# Side-chain swaps in a minibinder against a TetR family regulator

The target is a TetR family transcriptional regulator from Actinomycetes.

Target sequence: MGCPPVPDRIASGVVFTTPPSLPRGRHELARDQVVAAQREKMLIAATELLAGAGYRGFGVREICARAAVSRAAFYDNFADKDACIHTAYDRFIEVLMSRLAAGAVSIDGFVTTYLQVLDSDRVAARAFQVEMDALGRPARRRRRAAIERLAALIAGLRDAPGVPLNAHIGAIYALRQITSDALDAGGTPDLTALAPELTPWLTRMLKE

Starting binder sequence: SFVEEAGAVLVRILDYSLESGNLRPVETGIKLVRKANEAHAAGNEGEAQYYLSELRKTERIAERQAREAAARQ

The two are predicted to dock like this:
């Protein structure tokens, strides 16, 4: 079996920013800063490995190697590989929610921002829109919770009390699945180019 | 940043509102975020802070509703 391709690095810093290299020895007295940097490196490494190698293609050893941290540091932060991935996923969702909440004023703004966040962090987008489902039922529960949050936000944007929440949930599932399929198709998709197609469709879908 | 702070408050409003089952604070919060961000973009920082303060009041209402709903469970 040949050496697998090296997973792509997170480049944008929208969801994650690569922390500075950790000093060797005791150059800094703030233990919390060292722990926070190590935690961020492990979240980044797990995200990159998930996107590039798939869930079954890596373990804790590979996360630690890529993050340049010890296994002891890993287990001080996470019970297992799944806990690390779930924590990274929660970060992805919080960034997405923050951007949507801060900037969304319409369905067009919602769709555009959603696509821009995915385009800005393609490695994270692939990890969490495509590869995350391999983690099974706990990942599906996290996805449902995220979809409910997105649906509540888009429902509030429309001020359309006759449209049930499940219609908004359906609209978010559709947006998520269409973008997931585009990411999974290979190559370098232009996700923001989907907005002119998706916005009128989603607007009609949410009609009373 | 200001825009990020306002968005974070709205996310907390949304989470409380999902817990309570009452989404009216989300609707109010969106209107307040829009006004806060417009004022901030125009350089009207006193007005922006006023709307951010109203947004935080809306957060406290949503939180109380979530707490009351949890107590009934």
């Amino acid at each position: 079996m040949g050496c697998p391709p090296v997973p792509d690095r997170i480049a944008s810093g929208v969801v994650f920013t690569t922390p500075p290299s950790l000093p060797r020895g005791r150059h800094e007295l703030a233990r919390d800063q060292v722990v926070a940097a190590q935690r961020e490196k492990m979240l980044i490494a797990a995200t990159e490995l998930l996107a590039g190698a798939g869930y079954r293609g890596f373990g804790v050893r590979e996360i630690c190697a890529r993050a340049a941290v010890s296994r002891a540091a890993f287990y001080d932060n996470f019970a297992d590989k799944d806990a690390c991935i779930h924590t990274a996923y929660d970060r992805f969702i919080e960034v997405l929610m923050s951007r949507l909440a801060a900037g969304a004023v319409s369905i067009d703004g919602f769709v555009t921002t959603y696509l821009q966040v995915l385009d800005s962090d393609r490695v994270a987008a692939r990890a969490f829109q495509v590869e995350m489902d391999a983690l099974g039922r706990p990942a599906r529960r996290r996805r449902r919770a995220a979809i409910e949050r997105l649906a509540a936000l888009i429902a509030g944007l429309r001020d359309a009390p006759g449209v049930p929440l499940n219609a908004h949930i359906g609209a978010i599932y559709a947006l998520r699945q269409i973008t997931s399929d585009a990411l999974d198709a290979g190559g370098t998709p232009d996700l923001t180019a989907l907005a002119p197609e998706l916005t009128p469709w989603l607007t009609r879908m949410l009609k009373e | 940043s200001f825009v990020e702070e306002a968005g974070a408050v709205l996310v907390r409003i949304l989470d409380y509102s999902l817990e309570s089952g009452n989404l009216r604070p989300v609707e109010t919060g969106i209107k307040l975020v829009r006004k806060a961000n417009e004022a901030h973009a125009a350089g009207n920082e006193g007005e922006a802070q006023y709307y951010l303060s109203e947004l935080r009041k809306t957060e406290r209402i949503a939180e109380r509703q979530a707490r009351e709903a949890a107590a009934r469970q």

All structures and outcomes are computed rather than measured, so each statement about binding is a prediction drawn from a modeled interface.

Mutant 1. The swap p.Leu18Phe replaces a leucine in the binder's first helix that rests against target Arg149 and Ala152. The mutant comes out far behind the starting design in the prediction, so the start remains the incumbent, the best design so far. No reliable bound arrangement emerges, possibly because a rigid ring cannot settle against the target helix as leucine does.

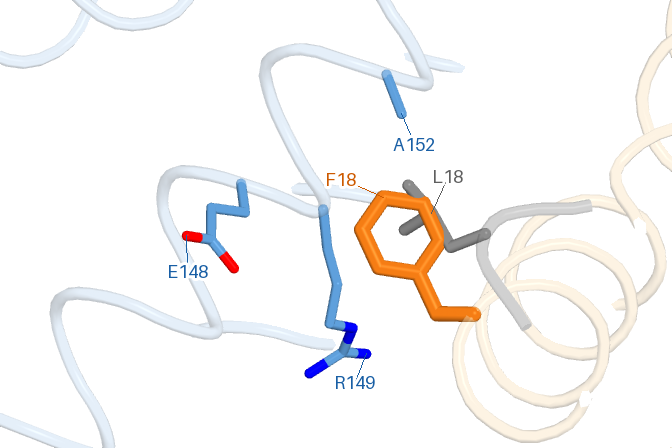
The p.Leu18Phe swap, with the old side chain in gray, the new one in orange, and target Glu148, Arg149 and Ala152 in blue. Only one of the repeated predictions is pictured each time, with dashes for its possible hydrogen bonds; some don't hold up in repeat predictions, and the text doesn't count them.

Mutant 2. In the binder's second helix, p.Arg34Phe removes an arginine that lies against target loop residue Val105 and hydrogen-bonds to its backbone. The predicted loss is large. The binder's placement becomes uncertain; phenylalanine has neither arginine's flexibility nor its side-chain hydrogen-bond donors, and either may matter beside this loop.

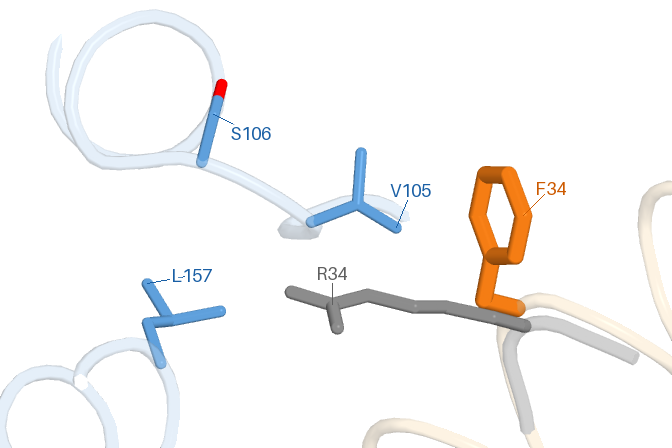
The p.Arg34Phe swap beside target Val105, Ser106 and Leu157.

Mutant 3. Binder Leu14, changed by p.Leu14Phe, sits on the first helix among target Met97, Arg149, Ala152 and Leu153. This mutant falls far behind in the prediction. The complex cannot be modeled with confidence, which suggests that the ring, although hydrophobic, is too bulky for this space between target helices.

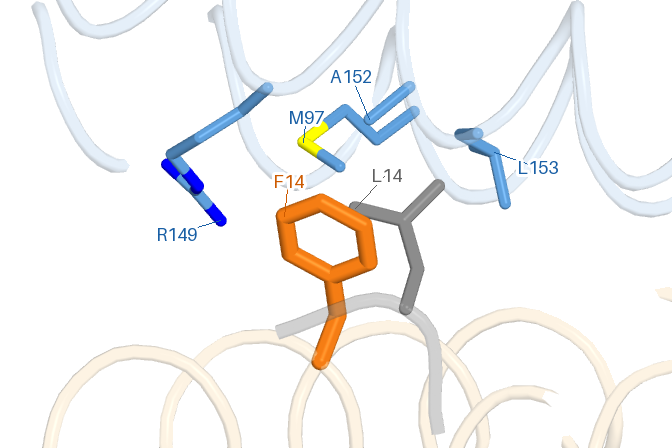
Target Met97, Arg149, Ala152 and Leu153 around p.Leu14Phe.

Mutant 4. With p.Leu18Tyr, tyrosine takes the place of the binder leucine that meets target Arg149 and Ala152. A large predicted loss follows. As with phenylalanine, there is no dependable docking, so the aromatic ring they share is a likelier cause than the hydroxyl.

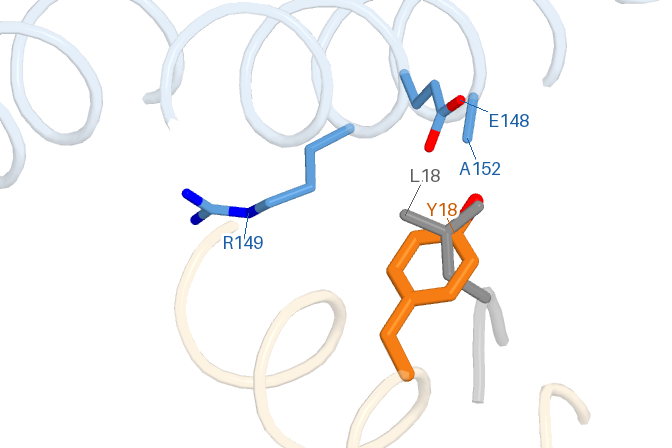
The p.Leu18Tyr swap with target Glu148, Arg149 and Ala152.

Mutant 5. The swap p.Glu68Arg reverses a charge on the binder's third helix, at a site with no lasting target contact. The prediction is essentially unchanged, and the incumbent stays. Arg68 does not engage the target either. Elsewhere, binder Ile30 now touches target Ala104 and binder Arg34 hydrogen-bonds to that residue's backbone, without evident benefit.

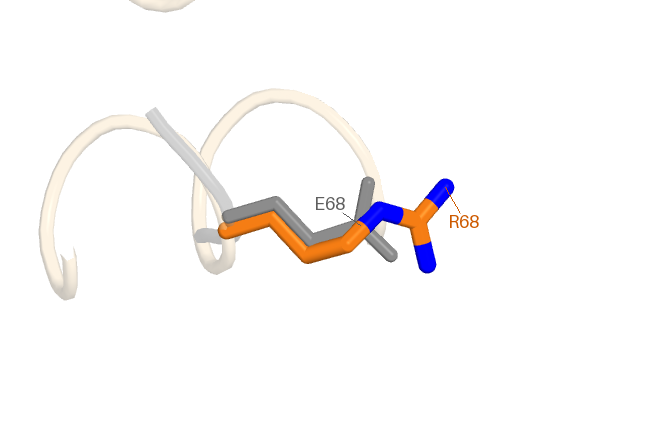
The p.Glu68Arg swap, with no target residue near enough to draw.

Mutant 6. In p.Leu14Met, an unbranched side chain replaces the binder leucine lodged against target Met97, Arg149, Ala152 and Leu153. The mutant comes out behind in the prediction. Met14 keeps Met97 and Leu153 but loses Arg149 and Ala152, while binder Leu18 picks up target Glu148. Methionine may bend to fit better than a ring does, yet fill the site less neatly than a branched residue.

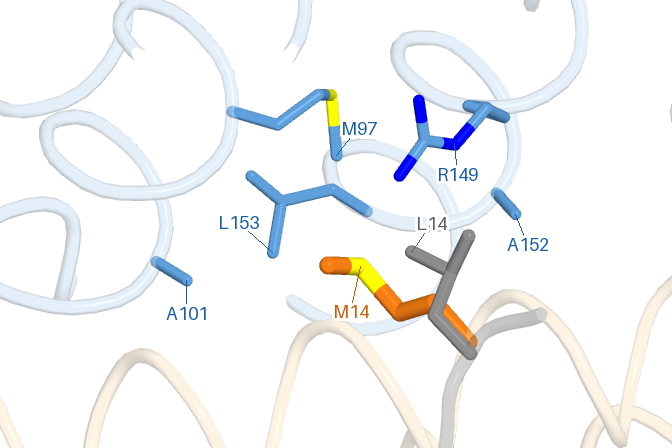
The p.Leu14Met swap among target Met97, Ala101, Arg149, Ala152 and Leu153.

Mutant 7. At the binder's C terminus, p.Gln73Ser shortens a residue that has no consistent partner on the target. Mutant and incumbent are about level in the prediction, and the swap is dropped. Serine also stays clear of the interface, which probably explains the tie.

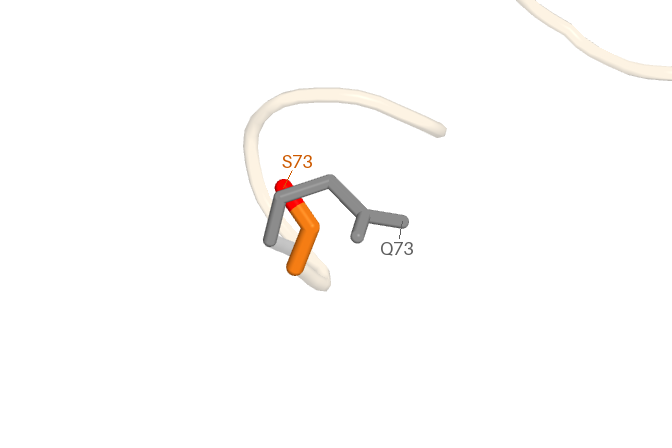
The p.Gln73Ser swap, too far from the target for any of its residues to appear.

Mutant 8. The swap p.Arg34Pro exchanges the binder arginine that contacts target Val105 and bonds to its backbone. The result is a predicted loss. Proline still touches Val105, but the hydrogen bond is gone, and target Ala102 now meets binder Val33 instead of Val3. The missing bond may contribute, as may proline's tendency to distort a helix.

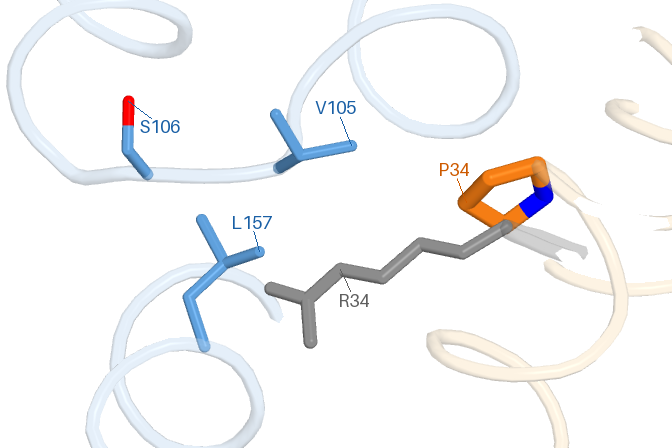
Target Val105, Ser106 and Leu157 near p.Arg34Pro.

Mutant 9. Binder Val33, on the second helix, only grazes target Ala101 and Ala102, and p.Val33Tyr enlarges it considerably. The prediction puts this mutant far behind. It yields no trustworthy complex, perhaps because the gap over these alanines cannot hold a tyrosine.

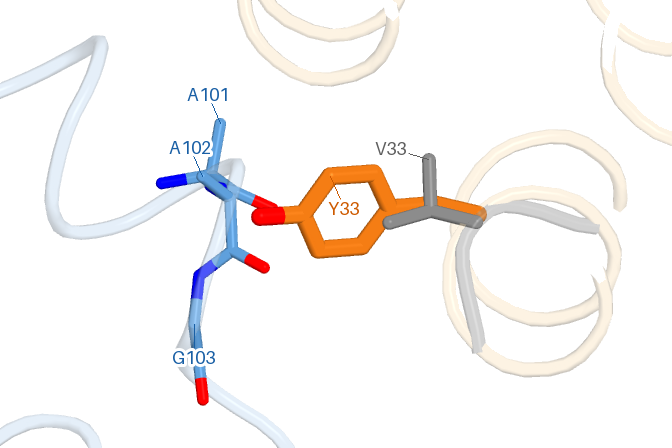
The p.Val33Tyr mutant laid onto the earlier design's pose, with target Ala101, Ala102 and Gly103.

Mutant 10. Near the start of the binder's second helix, p.Leu23Tyr replaces a leucine that brushes target Ala152. The mutant trails the incumbent in the prediction. Tyrosine makes the same faint contact, so the contacts do not explain the loss.

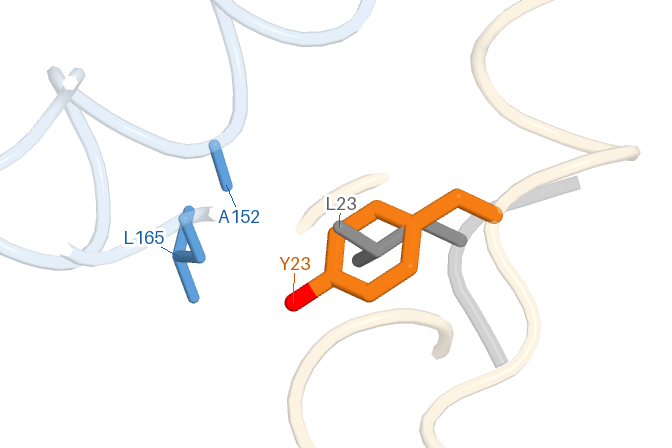
The p.Leu23Tyr swap with target Ala152 and Leu165.

Mutant 11. The swap p.Leu14Trp puts the largest side chain where the binder's leucine meets target Met97, Arg149, Ala152 and Leu153. It brings a large predicted loss. No convincing binding mode remains, and the parallel with phenylalanine points to crowding.

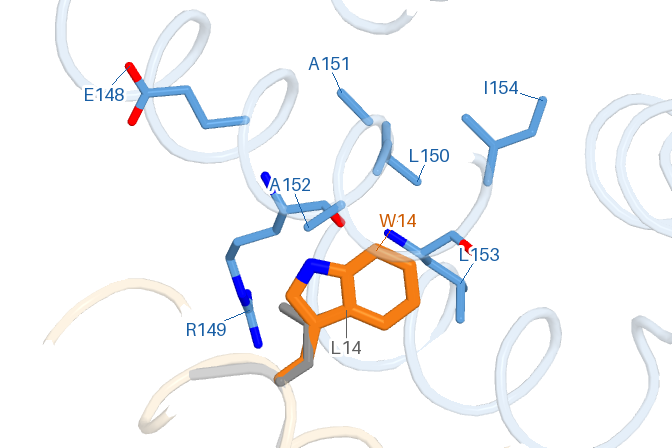
The p.Leu14Trp mutant laid onto the earlier design's pose, with target residues Glu148 through Ile154.

Mutant 12. In the binder's first helix, p.Gly7Ala adds a methyl group where glycine scarcely reaches target Ser98, Ala101 and Ala102. The mutant comes out ahead in the prediction and becomes the incumbent. Ala7 sits against Ala101 and Ala102, probably filling a small gap. Alanine also favors helix formation more than glycine does, which may contribute.

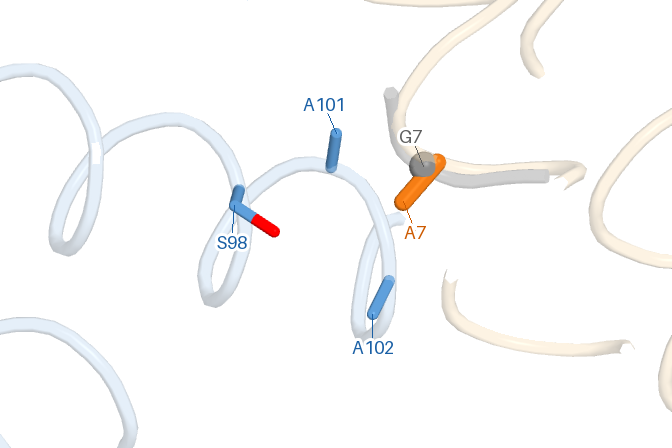
The p.Gly7Ala swap facing target Ser98, Ala101 and Ala102.

Mutant 13. On the incumbent carrying Ala7, p.Glu27His replaces a second-helix glutamate that touches target Gly156 and lies near target Asp159. The outcome is a predicted gain, and the swap is carried forward. His27 hydrogen-bonds to the Gly156 backbone and rests against both Gly156 and Asp159. Relief of repulsion between negative charges and the new bond are both plausible reasons.

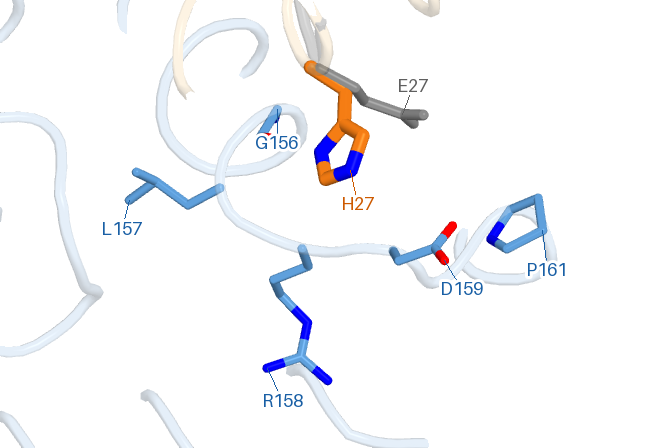
The p.Glu27His swap with target Gly156, Leu157, Arg158, Asp159 and Pro161.

Mutant 14. The swap p.Asp15Arg changes the binder's first-helix aspartate, which forms a salt bridge with target Arg149. In the prediction, the mutant lands far behind the incumbent bearing Ala7 and His27. Arg15 finds no stable partner, and neighboring binder Leu14 loses its hold on target Met97 and Arg149. Turning attraction into repulsion appears to loosen the adjacent packing too.

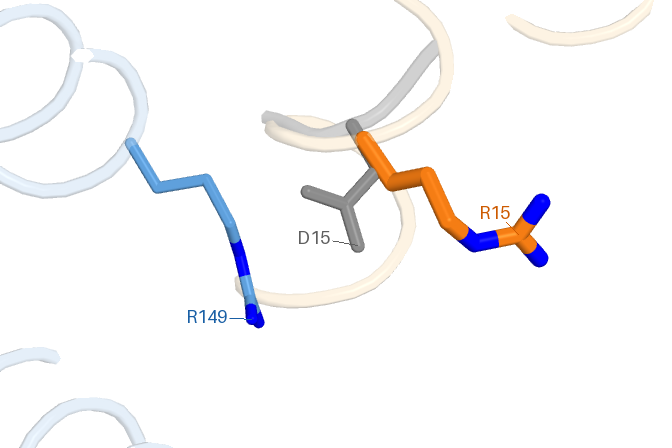
The p.Asp15Arg swap and target Arg149.

Mutant 15. With p.Leu14Val, the binder side chain contacting target Met97, Arg149, Ala152 and Leu153 becomes one carbon smaller. A predicted gain makes this mutant the incumbent. Val14 keeps these partners except Ala152, while binder Leu10 gains target Leu153 and binder Leu18 gains target Glu148. A compact, branched residue may let the helix settle closer, consistent with the losses for methionine and the aromatics.

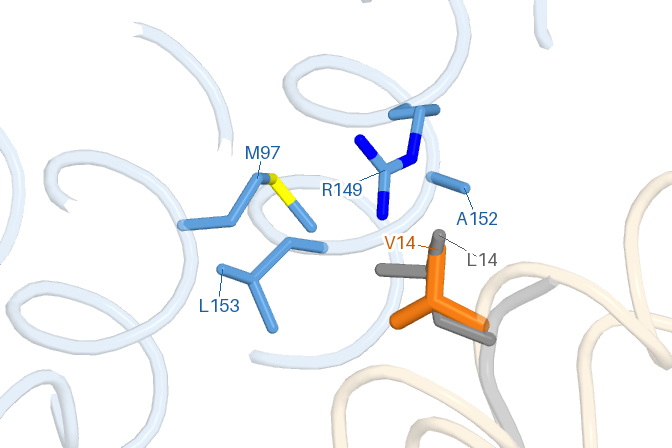
Target Met97, Arg149, Ala152 and Leu153 around p.Leu14Val.

Mutant 16. On the incumbent that now includes Val14, p.Ile30Thr alters a second-helix isoleucine lying across target Leu153, Gly156 and Leu157. The prediction shows little change, and isoleucine is retained. Thr30 keeps only Leu157, so the contacts alone do not account for the tie.

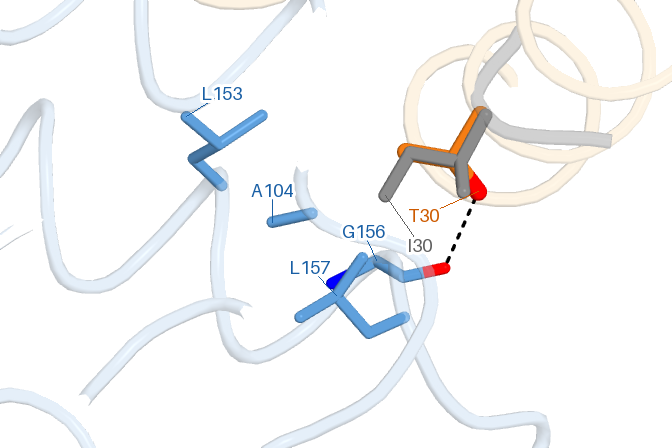
The p.Ile30Thr swap with target Ala104, Leu153, Gly156 and Leu157.

Mutant 17. The swap p.His27Arg replaces the binder histidine that bonds to the backbone of target Gly156 and touches Gly156, Arg158 and Asp159. The two designs are roughly even in the prediction, so histidine stays. Arg27 preserves these contacts and adds a hydrogen bond to the target Leu157 backbone, while binder Val26 loses target Gly156. The site seems to accept either of these nonacidic hydrogen-bond donors.

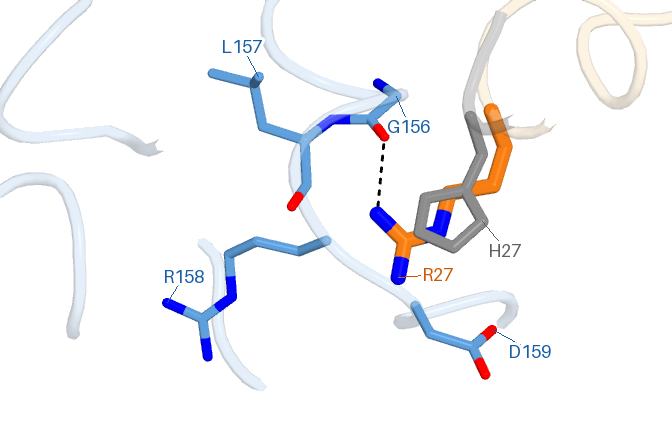
The p.His27Arg swap beside target Gly156, Leu157, Arg158 and Asp159.

Mutant 18. Binder Leu23, which in this incumbent rests on target Ala152, is changed by p.Leu23Arg. There is no clear predicted gain or loss, and the incumbent stands. Arg23 gives up Ala152 and hydrogen-bonds to target His168 and the backbone of target Val163, perhaps an even trade of packing for polar contacts.

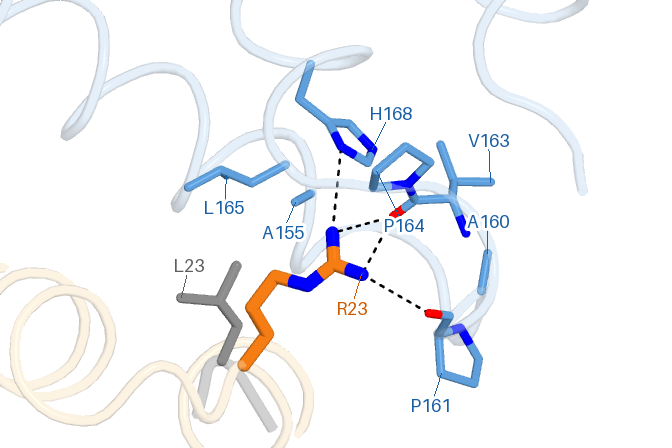
The p.Leu23Arg swap with target Ala155, Ala160, Pro161, Val163, Pro164, Leu165 and His168.

The best design of the series is mutant 15, p.Gly7Ala/p.Leu14Val/p.Glu27His. It comes out far ahead of the start in the prediction, and its interface is modeled with confidence.

Final binder sequence: SFVEEAAAVLVRIVDYSLESGNLRPVHTGIKLVRKANEAHAAGNEGEAQYYLSELRKTERIAERQAREAAARQ

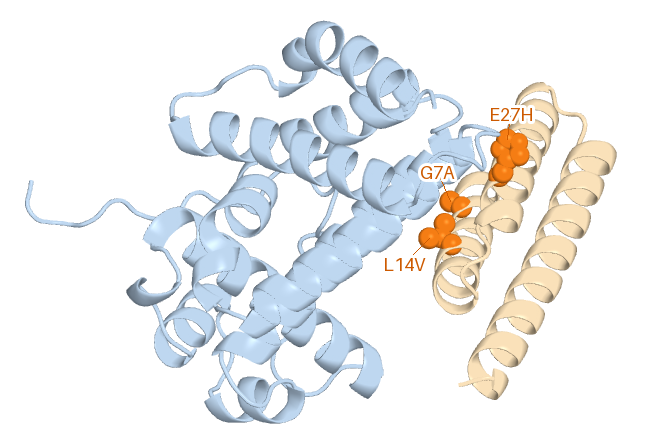
The whole final complex, with the target in pale blue, the binder in pale orange and the side chains that differ from the start as orange spheres.

On the binder's first helix, the predictions favor compact aliphatic side chains. Alanine suits position 7, opposite target Ser98, Ala101 and Ala102. Valine suits position 14, against target Met97, Arg149 and Leu153, and leucine suits position 18, over target Glu148, Arg149 and Ala152. Binder Leu10 and Val11, not varied here, extend this hydrophobic face, while binder Asp15 supplies a negative charge for target Arg149.

On the second helix, the predictions favor histidine or arginine at position 27, donating a hydrogen bond to the target Gly156 backbone near Asp159. Arginine is preferred to phenylalanine or proline at position 34, although in the final model it touches target Val105 without the earlier hydrogen bond. Position 30 tolerates isoleucine or threonine, and position 23 leucine or arginine. Binder Arg24 pairs with target Asp159 and binder Asn37 bonds to the target Ala102 backbone, but neither is tested by a swap.

The predictions disfavor aromatic rings at binder positions 14, 18, 23, 33 and 34, methionine at 14, and like charges facing target Arg149 or Asp159. The swaps at binder positions 68 and 73, away from the interface, make little predicted difference.